# A two-helix minibinder for a Nickievirus DUF2284 protein

Target, a DUF2284 domain-containing protein from Nickievirus (possibly a single domain of it): MIDANLRTLKVHEEHGYTMKNGMCSRCGYNELCRSQSDEVSACKAYEPVLAFQSLAGCELSFNTVRLGSAWSKRVKPGSTVALVNKAGEKLASAIVEAVRVGPRIEMIAEHAAANHLMVARKAQQPNAELTRVLRNLYGPNYLARAETMTVIYLRINE

Starting binder: NLPTLEEAYQQMLERIEREQKEALERFLKSGDRSKKAIEAFEQELENIVESNVMKFLNDTFGFPPQ

A model of the two together, with the target as the first chain:
């Protein structure tokens, strides 16, 4: 039987994120904050992190999507989020304008045209293209299990 | 209502353990010990880990980067 802990550690290393820094490790101010600590459990300045490759397609109001419903509980209209790249660099702060959650197929049909990846690509068939992108990003195994999707409408802060 | 980072990680480990136990039980109950069946079972164990880790990263960090 394969050791699940060994497999889990390997995947964490491949994605470049560490488990050590609790709340502060997920905060958009992490590199700039002198008060950060592994012991912090609450912070008024805490800013949830959304991983982005770039800000292409983010010039006006846009959406980003995440599988499942967890993000519909983490943010609400008026929340501030940090857009952070794989290297841990903050690309921008953004303000949440709206949150939608529902069946993945319906959320793609309704929202794909305003998705930042589709905007950046000037996609001619955003529903089909966003579906393909999500399959490539998440892989077929997780995508097949994720029937729900959260859509987060954002505006870059200033 | 949201789990802490450590709680979410432990929940992921528990899901992996439960799902792999269930997969093992199905494999044993099938009685099929052909090379094809063994390879499919091993692949299923790997898929369970991969999908649960991806869910954890997605829910906690908004990963993979988009």
């Amino acid at each position: 039987m394969i050791d699940a802990n060994l497999r889990t550690l390997k995947v964490h290393e491949e994605h470049g994120y560490t488990m050590k820094n609790g709340m502060c490790s997920r905060c958009g101010y992490n590199e700039l904050c002198r008060s950060q600590s592994d012991e912090v459990s609450a912070c008024k300045a805490y800013e949830p992190v959304l991983a982005f490759q770039s800000l292409a397609g983010c010039e006006l109001s846009f959406n980003t999507v995440r599988l499942g419903s967890a993000w519909s509980k983490r943010v609400k209209p008026g929340s501030t989020v940090a857009l952070v790249n794989k290297a841990g660099e903050k690309l921008a702060s953004a303000i949440v304008e709206a949150v939608r959650v529902g069946p993945r197929i319906e959320m793609i049909a309704e929202h794909a045209a305003a998705n930042h990846l589709m905007v950046a690509r000037k996609a001619q068939q955003p529903n089909a293209e966003l579906t393909r992108v999500l399959r490539n990003l998440y892989g077929p195994n997780y995508l097949a299990r994720a029937e729900t999707m959260t859509v987060i409408y954002l505006r870059i802060n200033e | 209502n949201l789990p802490t980072l450590e709680e979410a990680y432990q929940q992921m480990l528990e899901r992996i353990e439960r799902e792999q136990k269930e997969a093992l039980e199905r494999f044993l109950k099938s009685g099929d010990r052909s090379k094809k069946a063994i390879e499919a079972f091993e692949q299923e164990l790997e898929n369970i880990v991969e999908s649960n880790v991806m869910k954890f990263l997605n829910d906690t960090f908004g990963f993979p980067p988009q």

The site combines helices, strands and loops. The target's N-terminal helix presents R7, T8, V11 and H15, while a C-terminal helical patch presents L137, Y138, N141, Y142 and R145. Target Y17, R26, A70, W71, R74 and the strands bearing A51 and R66 complete the surface. The binder meets it with two helices and a C-terminal tail.

All structures and outcomes here are computed, and none rests on a binding measurement. Each variant is built on and compared with the template, the best design so far. Substitutions are always in the binder, and target residues are identified as such.

## The contact face of helix 2

K55E leaves predicted binding essentially unchanged. Like lysine, the glutamate lies against target Y142, and it adds a salt bridge to target R145. However, M12, I16 and V49 lose contact with the target's N-terminal helix, which may offset the new charge pair.

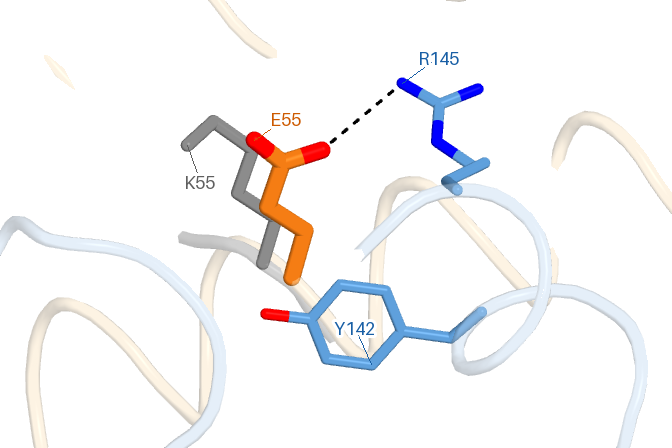
K55E beside target Y142 and R145, with the old side chain in gray, the new one in orange and target residues in blue. Here and below, any dashes link polar atoms that lie close in one sampled model; the discussion ignores those that don't recur across predictions.

D59Y is strongly disfavored by the calculation. The aspartate rests against target A70, whereas the tyrosine variant cannot be placed reliably on the target. A large ring may be hard to accommodate here.

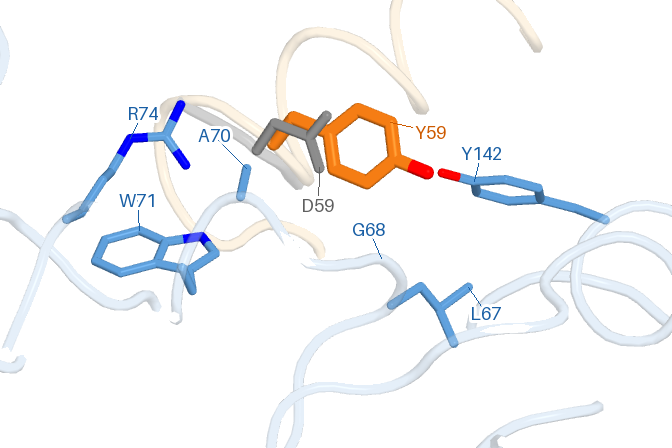
D59Y with target A70, W71 and R74.

With V53I, the prediction hardly moves. Valine touches target T8 and V11, but isoleucine keeps no consistent contact. A new hydrogen bond from N58 to target Y142 and a contact between T60 and target R26 may compensate.

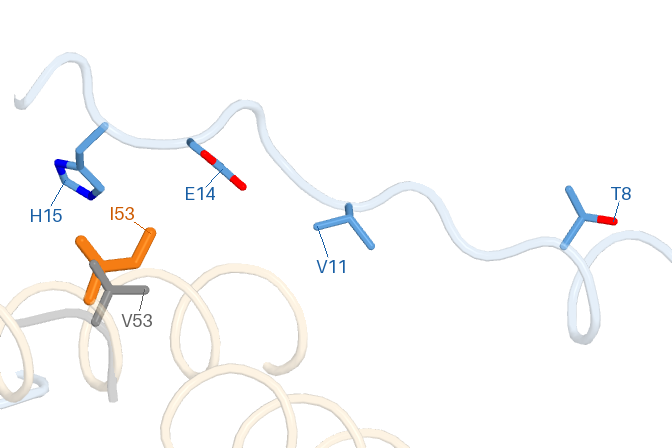
V53I with target T8, V11 and H15.

D59W is expected to be a much weaker binder. In place of the aspartate's contact with target A70, there is no dependable binding geometry. Together with tyrosine, this suggests that position 59 is ill suited to aromatic bulk.

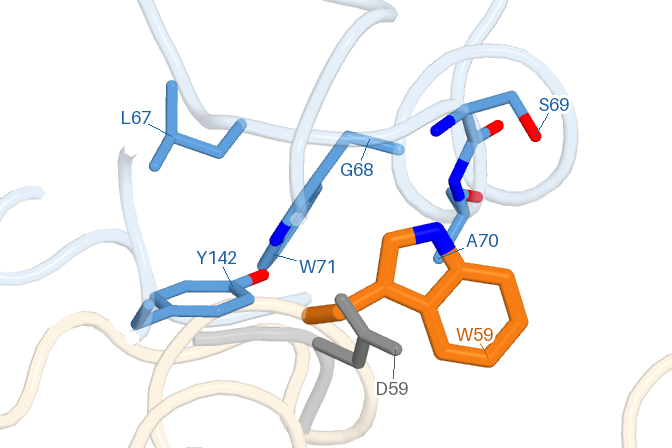
D59W laid onto the template's pose, near target L67, A70 and W71.

The calculation is indifferent to M54I. Both hydrophobic side chains cover target Y138 and Y142, although the variant loses the hydrogen bond from S51 to target R145. The aromatic pair seems to accept either a flexible or a branched aliphatic partner.

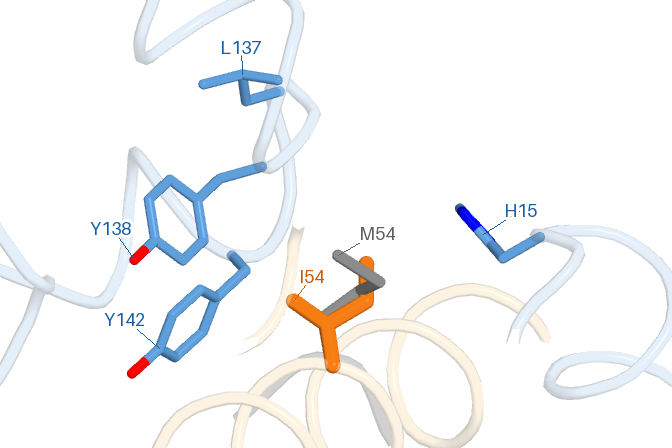
M54I with target Y138 and Y142.

L57F is likewise predicted to be neutral. Leucine contacts target H15, while phenylalanine reaches target I2 and N5. M12 and I16 lose their contacts, and T60 loses a backbone hydrogen bond to target R74, so the ring appears to redistribute interactions without net gain.

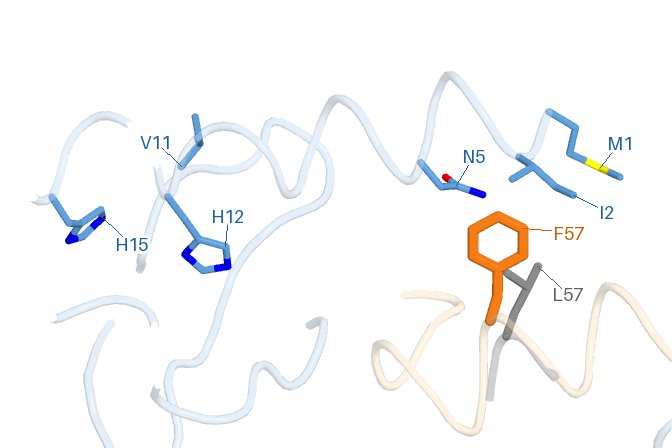
L57F with target I2, N5 and H15.

S51V is favored by the calculation and becomes the template. Valine gives up serine's hydrogen bond to target R145 but stays against target N141, Y142 and R145, and N58 gains a hydrogen bond to target Y142. A nonpolar group plausibly suits the tyrosine ring and the aliphatic stem of arginine, and serine is also a relatively poor helix former.

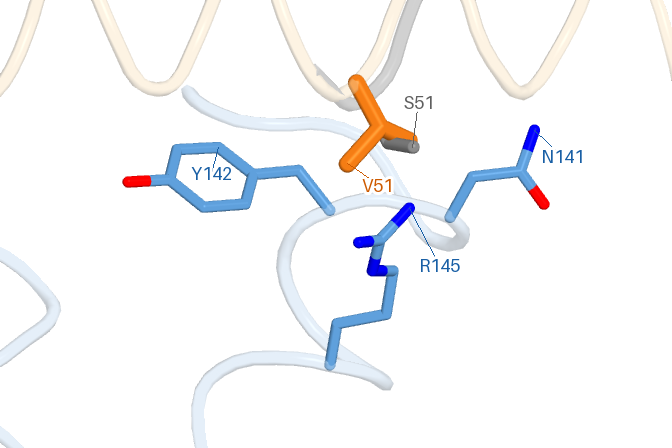
S51V with target N141, Y142 and R145.

## The two helices and the adjoining tail

Combining L13H, V53L and D59Y gives what is expected to be a far weaker binder. Histidine drops L13's contact with target T8, and L53 keeps target T8 but loses target V11. This time Y59 is placed, against target A70 and R74. Meanwhile, E19 loses its salt bridge to target R145, and N58 separates from target Y138. D59Y is the natural suspect given its effect alone, though the other substitutions may contribute.

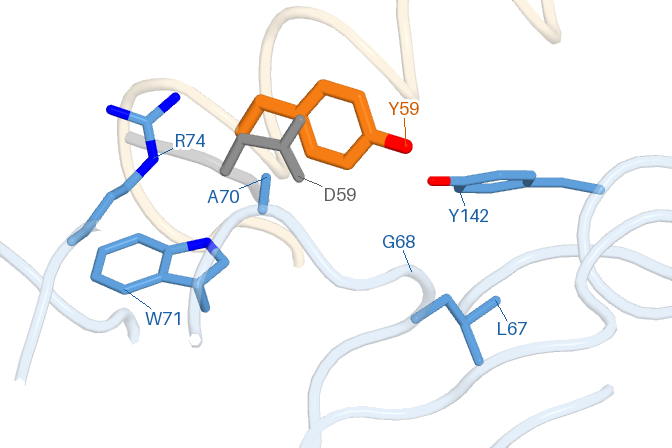
D59Y in the triple variant, with target A70, W71 and R74.

E46L, V51A and K55E together are neither favored nor disfavored. L46 gives up the glutamate's salt bridge to target R7 and only grazes target I2. A51 retains target N141 and R145 but no longer reaches target Y142, which E55 still touches. E50 gains a hydrogen bond to target N141, possibly balancing these losses.

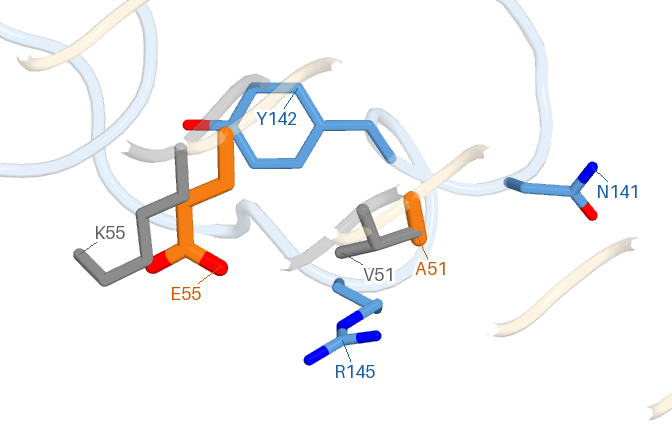
V51A and K55E with target N141, Y142 and R145.

E6K makes no appreciable difference to the prediction. The glutamate has no regular partner, and lysine merely brushes target M19. Elsewhere, L57 gains target N5 and F61 loses target Y17. Position 6 seems too peripheral for its charge to matter.

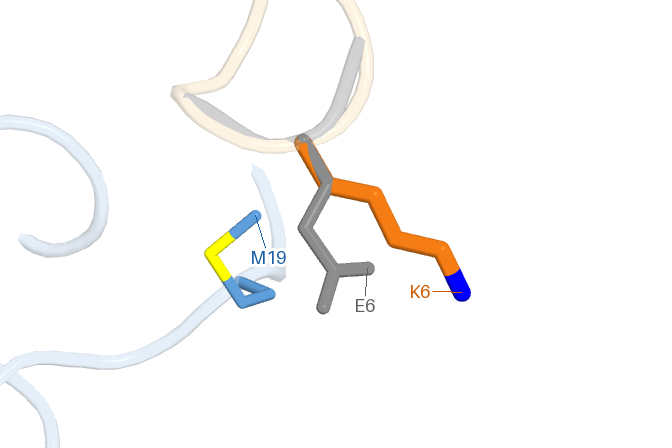
E6K near target M19, with the old binder laid onto the new pose.

The calculation strongly disfavors P64L. Proline sits against target L137 and Y138, while the leucine variant finds no reliable placement. Since both residues are nonpolar, the likely difference is proline's compact ring, which restricts the backbone and may hold the tail in shape.

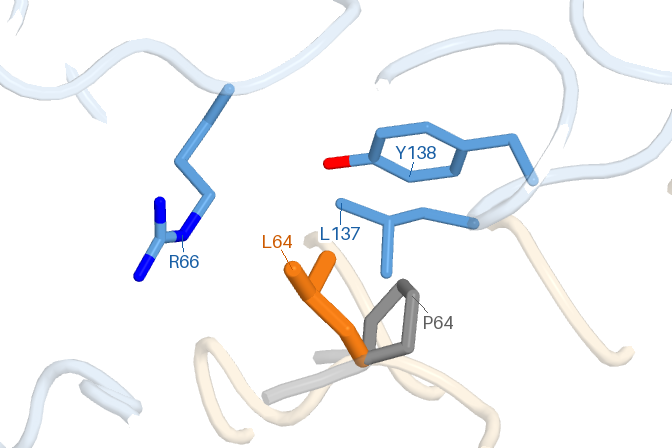
P64L with target R66, L137 and Y138.

The variant carrying L2I, M54F and F61Y is expected to bind more weakly. I2 preserves the contact with target R74. F54 keeps target Y142 but trades target Y138 for target H15. Y61 retains target Y17, R26 and the backbone hydrogen bond to target A51, but loses target V49. N58 also loses its packing with target Y138 and its hydrogen bond to target Y142. Disturbance around these tyrosines could explain the decline, but no single substitution can be blamed.

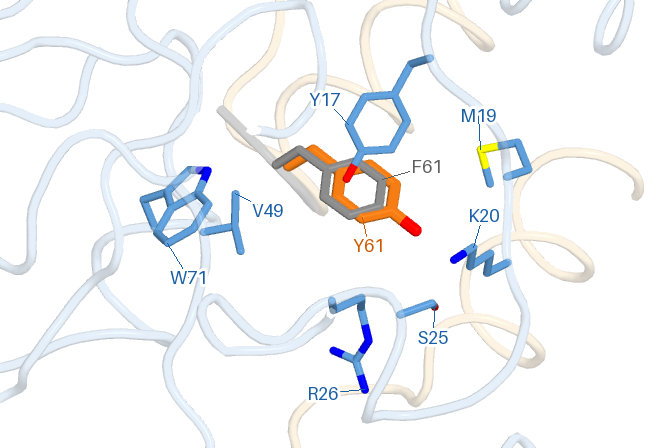
F61Y with target Y17, R26 and V49.

## Around the target's Y142 and strands

K55M is expected to be a stronger binder and is carried forward. Methionine contacts target Y142 as lysine does, while N47 loses its hydrogen bond to target N141 and N58 packs less against target Y138. The contacts alone do not explain the gain. Since glutamate brings no benefit here, an uncharged side chain may simply suit the tyrosine better than either charge.

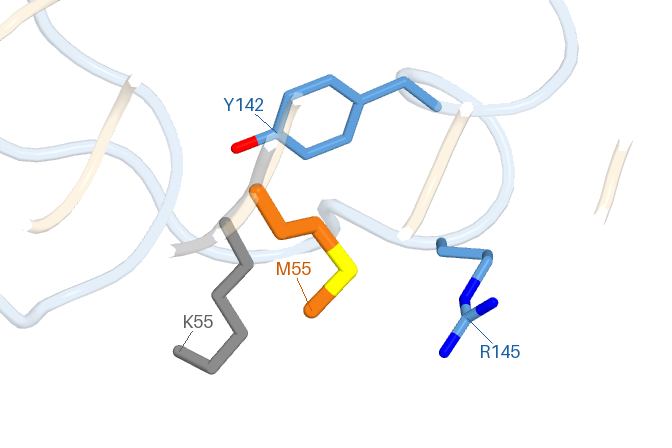
K55M with target Y142 and R145.

E19K, F61K and F63Y together are heavily disfavored by the calculation. In the template, E19 pairs with target R145, F61 lies against target R26, and F63 covers target A51. The variant has no trustworthy bound arrangement. Both lysines replace residues that face arginines, so charge repulsion is plausible, although the three effects cannot be separated.

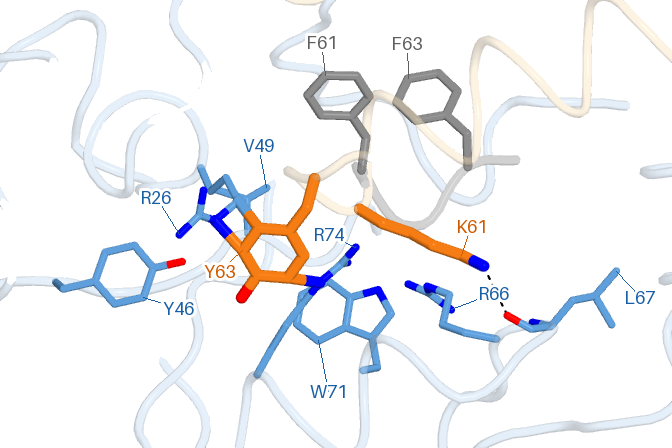
F61K and F63Y with target R26, V49, R66 and W71.

The combination of T60N, F63Y and Q66V is favored by the calculation and becomes the template. N60, like threonine, makes only glancing contacts. Y63 keeps target A51, adds target H15 and Y17, and forms a hydrogen bond to the histidine, an opportunity that phenylalanine's bare ring lacks.

At the terminus, Q66 has hydrogen bonds to target A51, V65, R66 and Y138. V66 instead nestles against target V65 and L134, with backbone hydrogen bonds to target N115 and H116. G62 and P64 gain backbone hydrogen bonds to target A51 and R66, respectively, and N58 regains its packing with target Y138, while P65 loses target K86. The tail appears better seated, but the credit belongs to the three substitutions as a set.

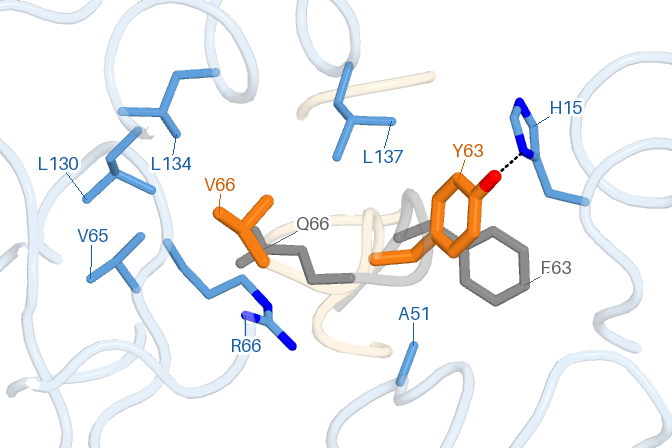
Q66V and F63Y with target H15, A51, V65 and L134.

## Near the target's R7 and R145

V49W is expected to bind about as well as the template. Valine touches target R7, whereas tryptophan touches target T8. The larger surface seems only to exchange one contact for another.

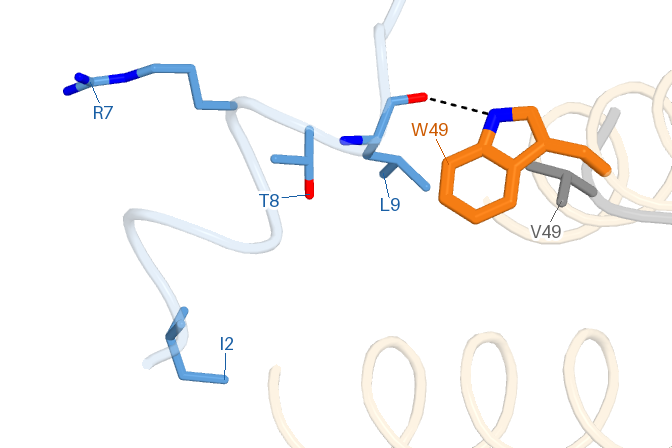
V49W with target R7 and T8.

The calculation disfavors E19Q. Glutamate forms a salt bridge with target R145, which glutamine scarcely reaches. L2 also loses target K73, and N58 loses its packing with target Y142. Although the binder's R15 no longer approaches the like charge of target R145, that relief is apparently insufficient. Because glutamine is so similar in size, the result points to the value of the negative charge.

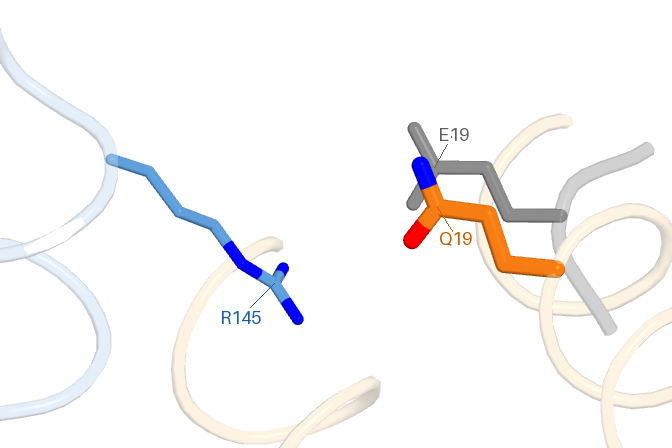
E19Q beside target R145.

## What the site asks of a binder

The best design carries S51V, K55M, T60N, F63Y and Q66V. It is expected to be a far stronger binder than the starting design, and its interface is modelled with confidence.

Final binder: NLPTLEEAYQQMLERIEREQKEALERFLKSGDRSKKAIEAFEQELENIVEVNVMMFLNDNFGYPPV

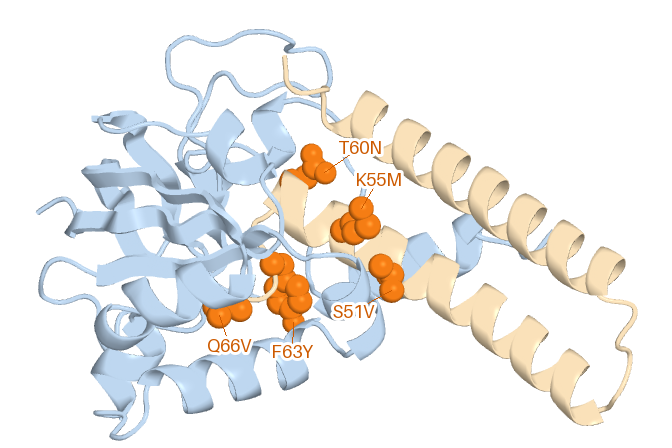
The final complex, with the target in pale blue, the binder in pale orange and side chains that differ from the start as orange spheres.

The predictions favor an aliphatic face against target Y138 and Y142: valine at 51, methionine or isoleucine at 54, and methionine at 55. Beside them, N58 hydrogen-bonds to both tyrosines and to target L67 and W71, though it is never itself varied. On helix 1, the calculation prefers a negative charge at 19, opposite target R145.

At the end of helix 2 and in the tail, the favored design keeps F61 against target Y17 and R26, backbone hydrogen bonds to the target's strands, and proline at 64. Tyrosine at 63 and valine at 66 are supported as a combination with N60. Positions 6, 49, 53 and 57 tolerate the single substitutions tried, without predicted gain.

The predictions argue against large aromatic side chains at 59, leucine in place of P64, and removal of the charge at 19. Less certainly, they also discourage lysines facing the target's arginines.